Designing a minibinder for a DUF3127 domain-containing protein

A protein surface that mixes aromatic rings, charged side chains and exposed backbone asks a partner to cover the rings without stranding the polar groups. That is the problem posed by this largely beta-stranded site on a DUF3127 domain-containing protein from Bacteroidota. Nothing here is measured: all structures and binding effects are computational predictions.

Target: MSTEITGKVVKILPEQKGQGKNGTWVKQEFVIETMDQYPKKACFSAWGDKTAAIKQLITGDEITVSFNIESREYNERWYTDLRAWKIVKGSQTTSSPNINDAPPLSENDIPPEEESSDLPF

Starting binder, 88 residues: SLSDAEYLRETKEYMDRGFREAEGIRDPEEVRERYSDIFGAAMDRLEMGFPPEGLKNPKNRGRLYRIMSDGYDYYMDKLNEKLRRLAQ

The two are predicted to dock like this:
Amino acid sequence: MSTEITGKVVKILPEQKGQGKNGTWVKQEFVIETMDQYPKKACFSAWGDKTAAIKQLITGDEITVSFNIESREYNERWYTDLRAWKIVKGSQTTSSPNINDAPPLSENDIPPEEESSDLPF
Amino acid sequence: SLSDAEYLRETKEYMDRGFREAEGIRDPEEVRERYSDIFGAAMDRLEMGFPPEGLKNPKNRGRLYRIMSDGYDYYMDKLNEKLRRLAQ
């Protein structure tokens, strides 16, 4: 299941690396802040070649993150992991969207989820 | 708390479950992507269960990274085995 969220990059954590017998693993985390009335922070992890897109980010960038959600129980508490698999800078047109950015939806703007995913305020 | 060997064993068991669920995948690029996702999920799970100051304490950070490196080697071995079977 893939889910998307749009927000502003507020922190890029240091890359983590380790050496195995057959190569190197790499991990990097980053934090975004949502751009609604009560902003919330979300921390994402990425592994391997998925970390390449993080190297292009700077604090303040507006991005849309595609991620997997997985929760697990540990010591009778549930913890949730957000693992990014795609990062797109979605804010080059913050002052006005391009003509071809219209969603495939042709009905009235009743579902707010669809509008919030494509047009940051 | 668990020993390093026990953490590694649990991590391998978690990955093995994912690899079994992925056994029907026959496209090599889809296999690479799915196995990489299984590895990433396993590593996040391992880190979450490790002692709370693991990344802040150099000794615990070193232990965690070694376990992750052993897990990485296991994942790579399993991926290469799967890809070899598909090439037959």
């Amino acid at each position: 299941m893939s889910t998307e969220i749009t927000g502003k990059v507020v922190k890029i954590l240091p890359e983590q690396k380790g050496q195995g017998k057959n190569g190197t693993w790499v991990k990097q985390e980053f934090v975004i802040e949502t751009m609604d009335q009560y902003p919330k922070k979300a921390c994402f992890s990425a592994w391997g070649d998925k970390t390449a897109a993080i190297k292009q980010l700077i604090t303040g960038d507006e991005i849309t993150v595609s991620f997997n959600i997985e929760s697990r129980e540990y010591n009778e508490r549930w913890y949730t992991d957000l693992r990014a698999w795609k990062i797109v800078k979605g804010s080059q047109t913050t002052s006005s969207p391009n003509i071809n950015d219209a969603p495939p939806l042709s009905e009235n703007d009743i579902p707010p989820e669809e509008e919030s995913s494509d047009l940051p305020f | 708390s668990l020993s390093d060997a026990e953490y590694l064993r649990e991590t391998k068991e978690y990955m093995d479950r994912g690899f079994r669920e992925a056994e029907g995948i026959r496209d090599p690029e889809e296999v690479r992507e799915r196995y990489s996702d299984i590895f990433g999920a396993a590593m996040d799970r391992l880190e979450m269960g490790f002692p709370p100051e693991g990344l802040k304490n150099p000794k615990n950070r070193g232990r965690l990274y070694r376990i992750m490196s052993d897990g990485y080697d296991y994942y790579m071995d399993k991926l290469n085995e799967k890809l070899r079977r598909l090439a037959q």

The binder lays helices 2 and 3 against the target. Every mutation is in the binder, and each design is compared with its parent, the best design so far.

What does P51->R do in helix 2?

Result: Predicted affinity increases, and this becomes the parent. Neither side chain holds a steady target contact, so the effect may be indirect, perhaps through removal of a helix-straining proline. Binder P52 now meets target Y74 and binder D77 hydrogen-bonds to target N22, while contacts from binder F39 to target W47 and binder D44 to target K27 disappear.

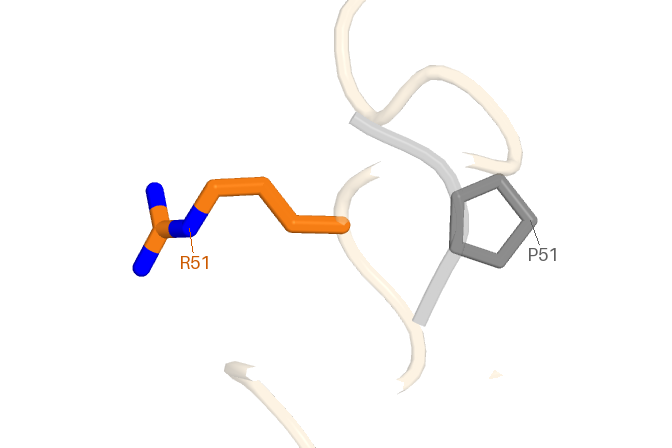
P51->R, with the old binder overlaid on the new pose, the old side chain gray and the new orange; target residues, blue in close-ups, are too distant to appear. Here and below, any dashes link polar atoms that lie close in one sampled model; some don't hold up in repeat predictions, and the text doesn't count them.

How does K82->R fare in helix 3?

Result: Predicted affinity is essentially unchanged, and the parent stays. The swap preserves a positive charge that has no lasting partner on the target.

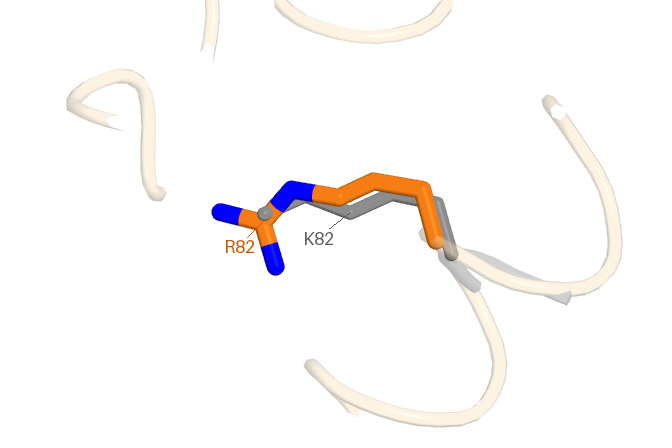
K82->R, with no target residue near enough to draw.

What follows from Y72->A in helix 3?

Result: The prediction is about level, so tyrosine stays. Its ring lies on target G23, T24 and W25. Alanine still reaches G23 and W25, although binder M76 leaves target N22. The ring appears dispensable in this parent.

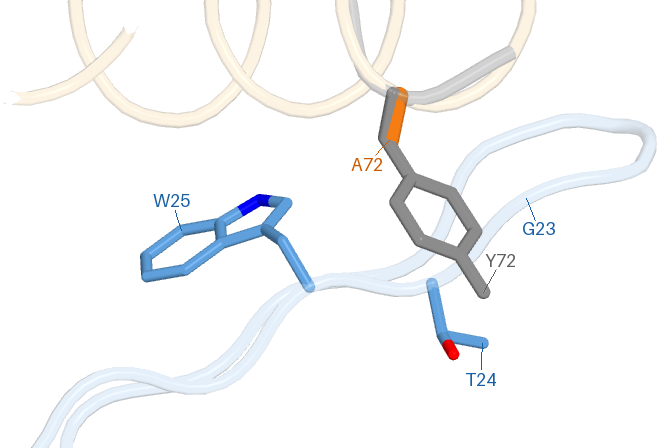
Y72->A by target G23, T24 and W25, with the old binder overlaid on the new pose.

What about D77->V, farther along that helix?

Result: It is predicted to destabilize the complex and is dropped. Aspartate hydrogen-bonds to target N22, which valine only grazes. Binder F39 regains target W47, but binder D44 loses its bond to target S45. The missing polar contacts probably explain the cost.

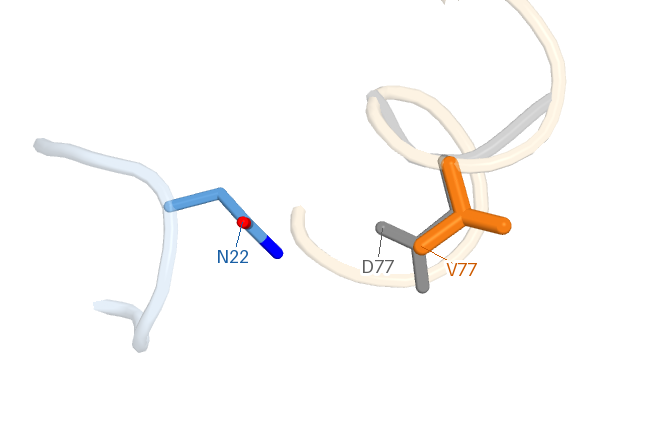
D77->V by target N22, with the old binder overlaid on the new pose.

How does Y14->K + R45->W + Y72->V, spanning three helices, compare?

Result: It comes out far behind in the prediction, with no reliable pose, and is discarded. In the parent, binder Y14 hydrogen-bonds to target E70, binder R45 lies against target R72, and binder Y72 covers target G23 through W25. No single mutation can be blamed.

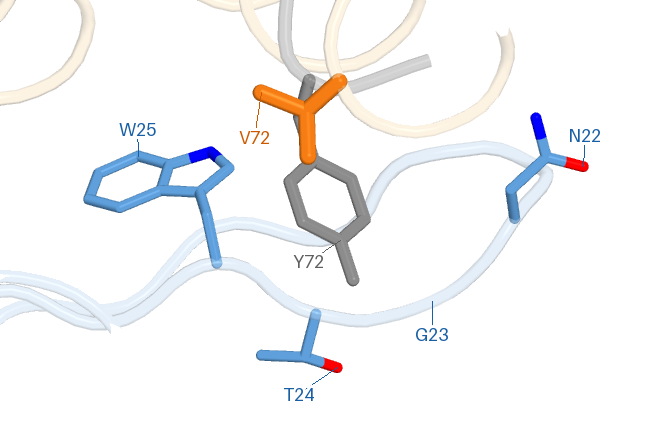
Y72->V near target N22 through W25, with the variant overlaid on the earlier pose.

What happens with Y72->F?

Result: Predicted affinity holds roughly steady, and the parent remains. Phenylalanine covers target G23, T24 and W25 just as tyrosine does, suggesting that the hydroxyl adds little.

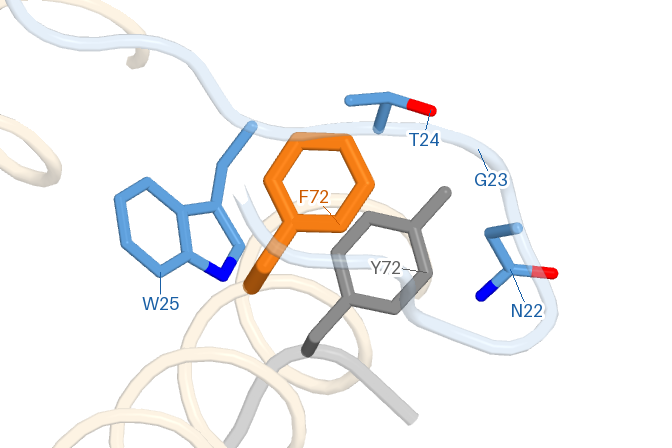
Y72->F beside target N22 through W25.

What is the effect of F39->Y + R45->T + Y72->K?

Result: Predicted affinity decreases, and the set is dropped. In helix 2, binder Y39 only brushes target W25 and W47, whereas phenylalanine rests on W25, and binder T45 trades target R72 for Y74. Binder K72 keeps target W25 and bonds to the T24 backbone, but binder Y65 loses its bond to target Q16. The individual effects cannot be separated.

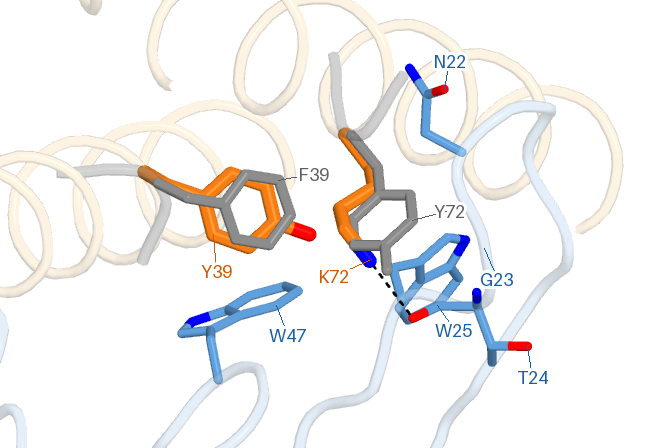
Y72->K and F39->Y with target N22 through W25 and W47.

How does P52->V fare in helix 2?

Result: It is predicted to stabilize the complex greatly and becomes the parent. Proline touches target Y74, while valine reaches both Y74 and Y79. Binder M48 also gains target Y74, and binder A41 forms a backbone hydrogen bond with target R72, though binder D44 stops packing against target W47. A branched hydrocarbon plausibly suits the two tyrosine rings.

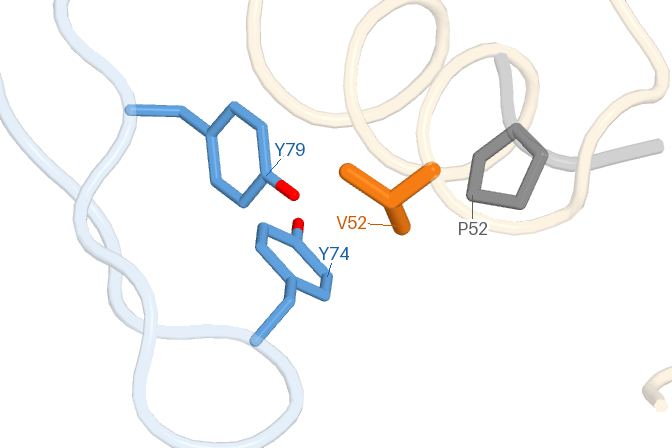
P52->V with target Y74 and Y79.

What does E47->F do in the same helix?

Result: Predicted affinity decreases sharply, so the parent stays. A salt bridge to target K27 gives way to nonpolar contact, and the pose shifts. Binder R51 gains a salt bridge to target D81, but binder A41 loses target R72. In this setting, the ring apparently cannot make up for the lost bonds.

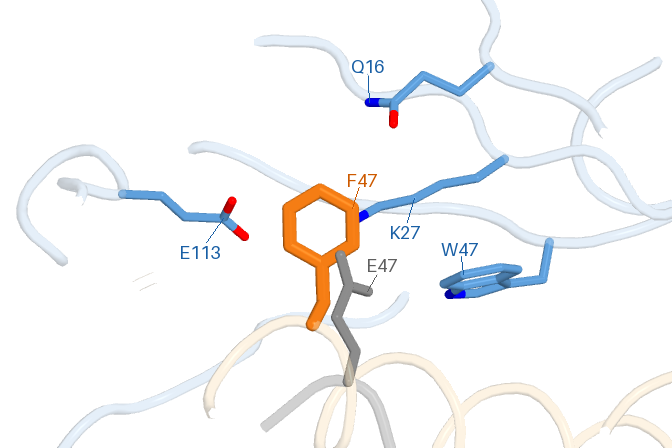
E47->F with target Q16, K27, W47 and E113.

What comes of D37->S + S69->K + D73->Q?

Result: The design falls far behind in the prediction, lacks a dependable pose and is discarded. In the parent, binder D37 in helix 2 pairs with target N68 and R83. In helix 3, binder S69 bonds to target W25 and the Q19 backbone, and binder D73 to the target's K21 and N22 backbone. These short polar groups may suit the tight geometry, but none is tested alone.

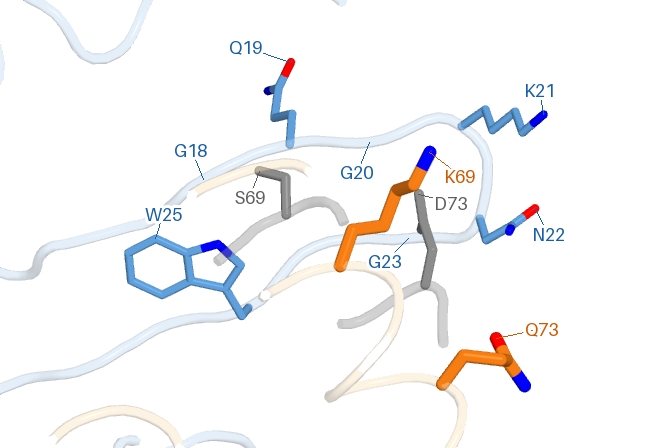
S69->K and D73->Q near target G18 through G23 and W25.

How does A41->S compare in helix 2?

Result: It is predicted to destabilize the complex and is dropped. Serine keeps the backbone bond to target R72 and adds a hydrogen bond to E70, while binder F39 leaves target W25. The new bond may not repay the cost of taking a hydroxyl out of water.

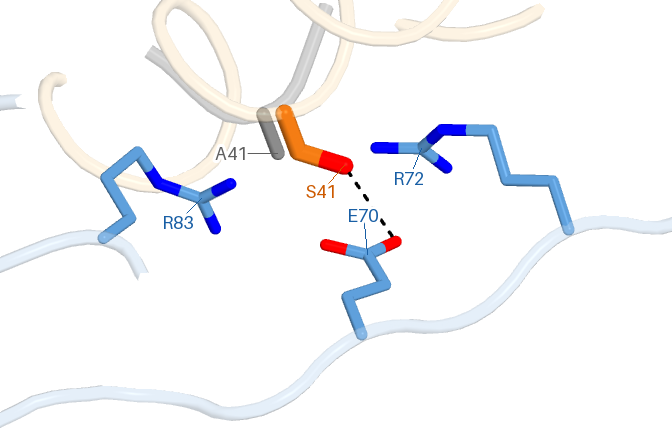
A41->S with target E70, R72 and R83.

What follows from M68->V in helix 3?

Result: Predicted affinity decreases steeply, no trustworthy pose emerges, and methionine stays. It spans target W25 and W47, so shortening it may leave a gap that nothing else in this parent fills.

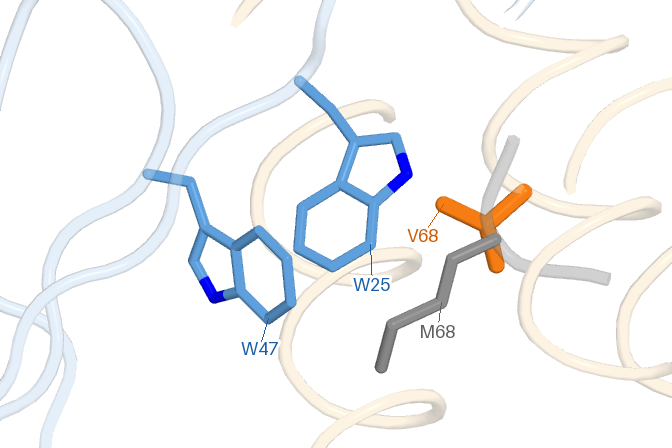
M68->V near target W25 and W47, with the variant overlaid on the earlier pose.

What about Y72->W?

Result: It comes out far behind in the prediction and is set aside. Tryptophan retains target G23, T24 and W25 and adds a bond to the N22 backbone. Target R72 gains binder E10 and R45 as partners but loses binder A41. The contacts do not explain the drop, though the larger ring may be hard to accommodate.

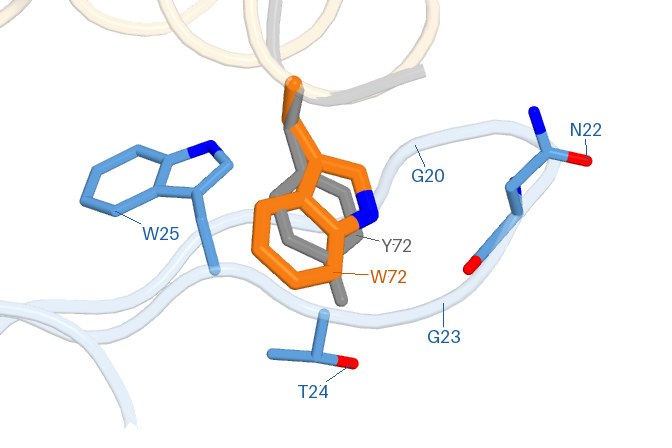
Y72->W with target G20 and N22 through W25.

How does Y14->F + E33->S + D73->F fare?

Result: It is predicted to destabilize the complex severely, yields no credible pose and is discarded. It removes the groups through which binder Y14 bonds to target E70 and R72, binder E33 pairs with target K50, and binder D73 grips the target's K21 and N22 backbone. Any or all could matter.

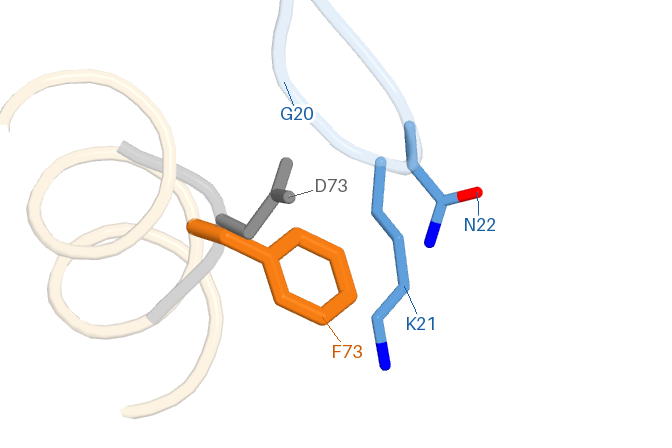
D73->F near target G20, K21 and N22.

What does M43->I do in helix 2?

Result: Predicted affinity decreases greatly, and the parent stays. Both side chains touch target W47, but hydrogen bonds from binder D37 to target N68 and binder Y65 to target Q16 vanish. The stiffer, branched isoleucine may seat the helices differently.

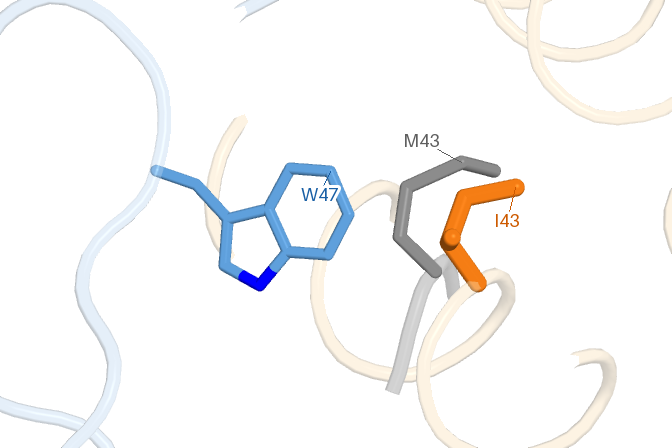
M43->I beside target W47.

What happens with E47->F + K56->Y + M68->V?

Result: The combination comes out ahead in the prediction and is kept. Binder F47 gives up the salt bridge and lies on target K27 and W47, while binder V68 keeps only W25 of the two target tryptophans. In the binder's loop, Y56 bonds to target Q16 and touches F121, where lysine has no steady contact.

Binder R45 and E53 gain bonds to target E70 and Y74, respectively, while binder F39, A41 and M48 lose contacts. E47->F and M68->V each fall far behind in the prediction alone, so context matters. Perhaps F47 covers what V68 vacates, or Y56 compensates, but no design isolates the cause.

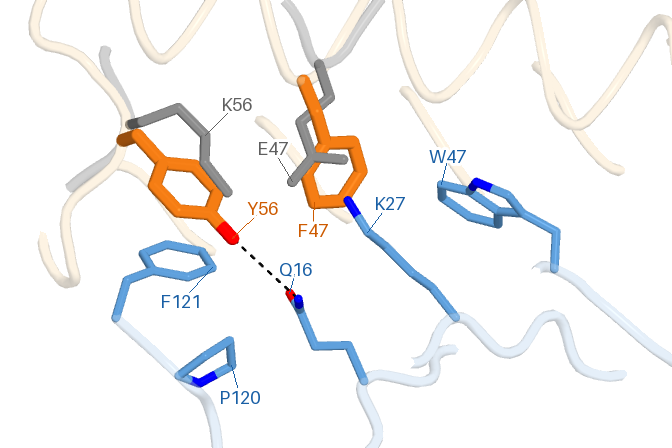
E47->F and K56->Y with target Q16, K27, W47, P120 and F121.

The best design overall carries E47->F + P51->R + P52->V + K56->Y + M68->V. It comes out far ahead of the start in the prediction, with a confidently modelled interface.

Final binder: SLSDAEYLRETKEYMDRGFREAEGIRDPEEVRERYSDIFGAAMDRLFMGFRVEGLYNPKNRGRLYRIVSDGYDYYMDKLNEKLRRLAQ

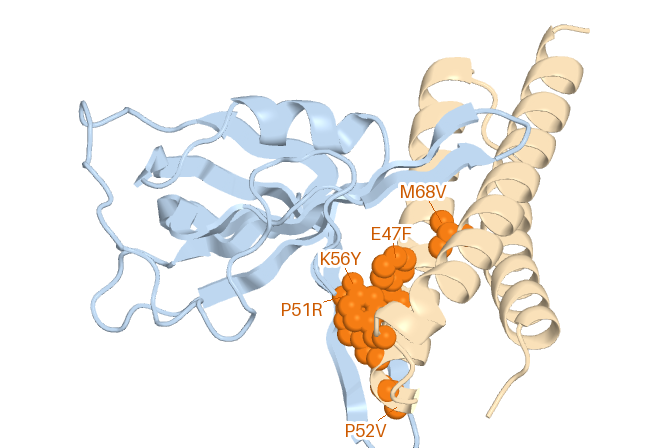
The final complex, with the target pale blue, the binder pale orange and side chains that differ from the start as orange spheres.

What, then, does this target want? The predictions favor nonpolar cover for its rings: binder F39, M43 and F47 on target W47, binder Y65 and V68 on target W25, and binder V52 on target Y74 and Y79. Binder Y56, P58, R61 and Y65 also gather around target F121. F47 and V68 are favored only together and alongside Y56; without that combination, glutamate and methionine are preferred.

Around this core, the predictions favor keeping polar partners: binder D77 for target N22 and, on evidence from combined mutations only, binder Y14, E33, D37, S69 and D73. They prefer arginine to proline at binder position 51 and tolerate alanine or phenylalanine at 72. They argue against tryptophan at 72, isoleucine at 43, serine at 41 and valine at 77, and against assuming that an extra hydrogen bond makes a better binder.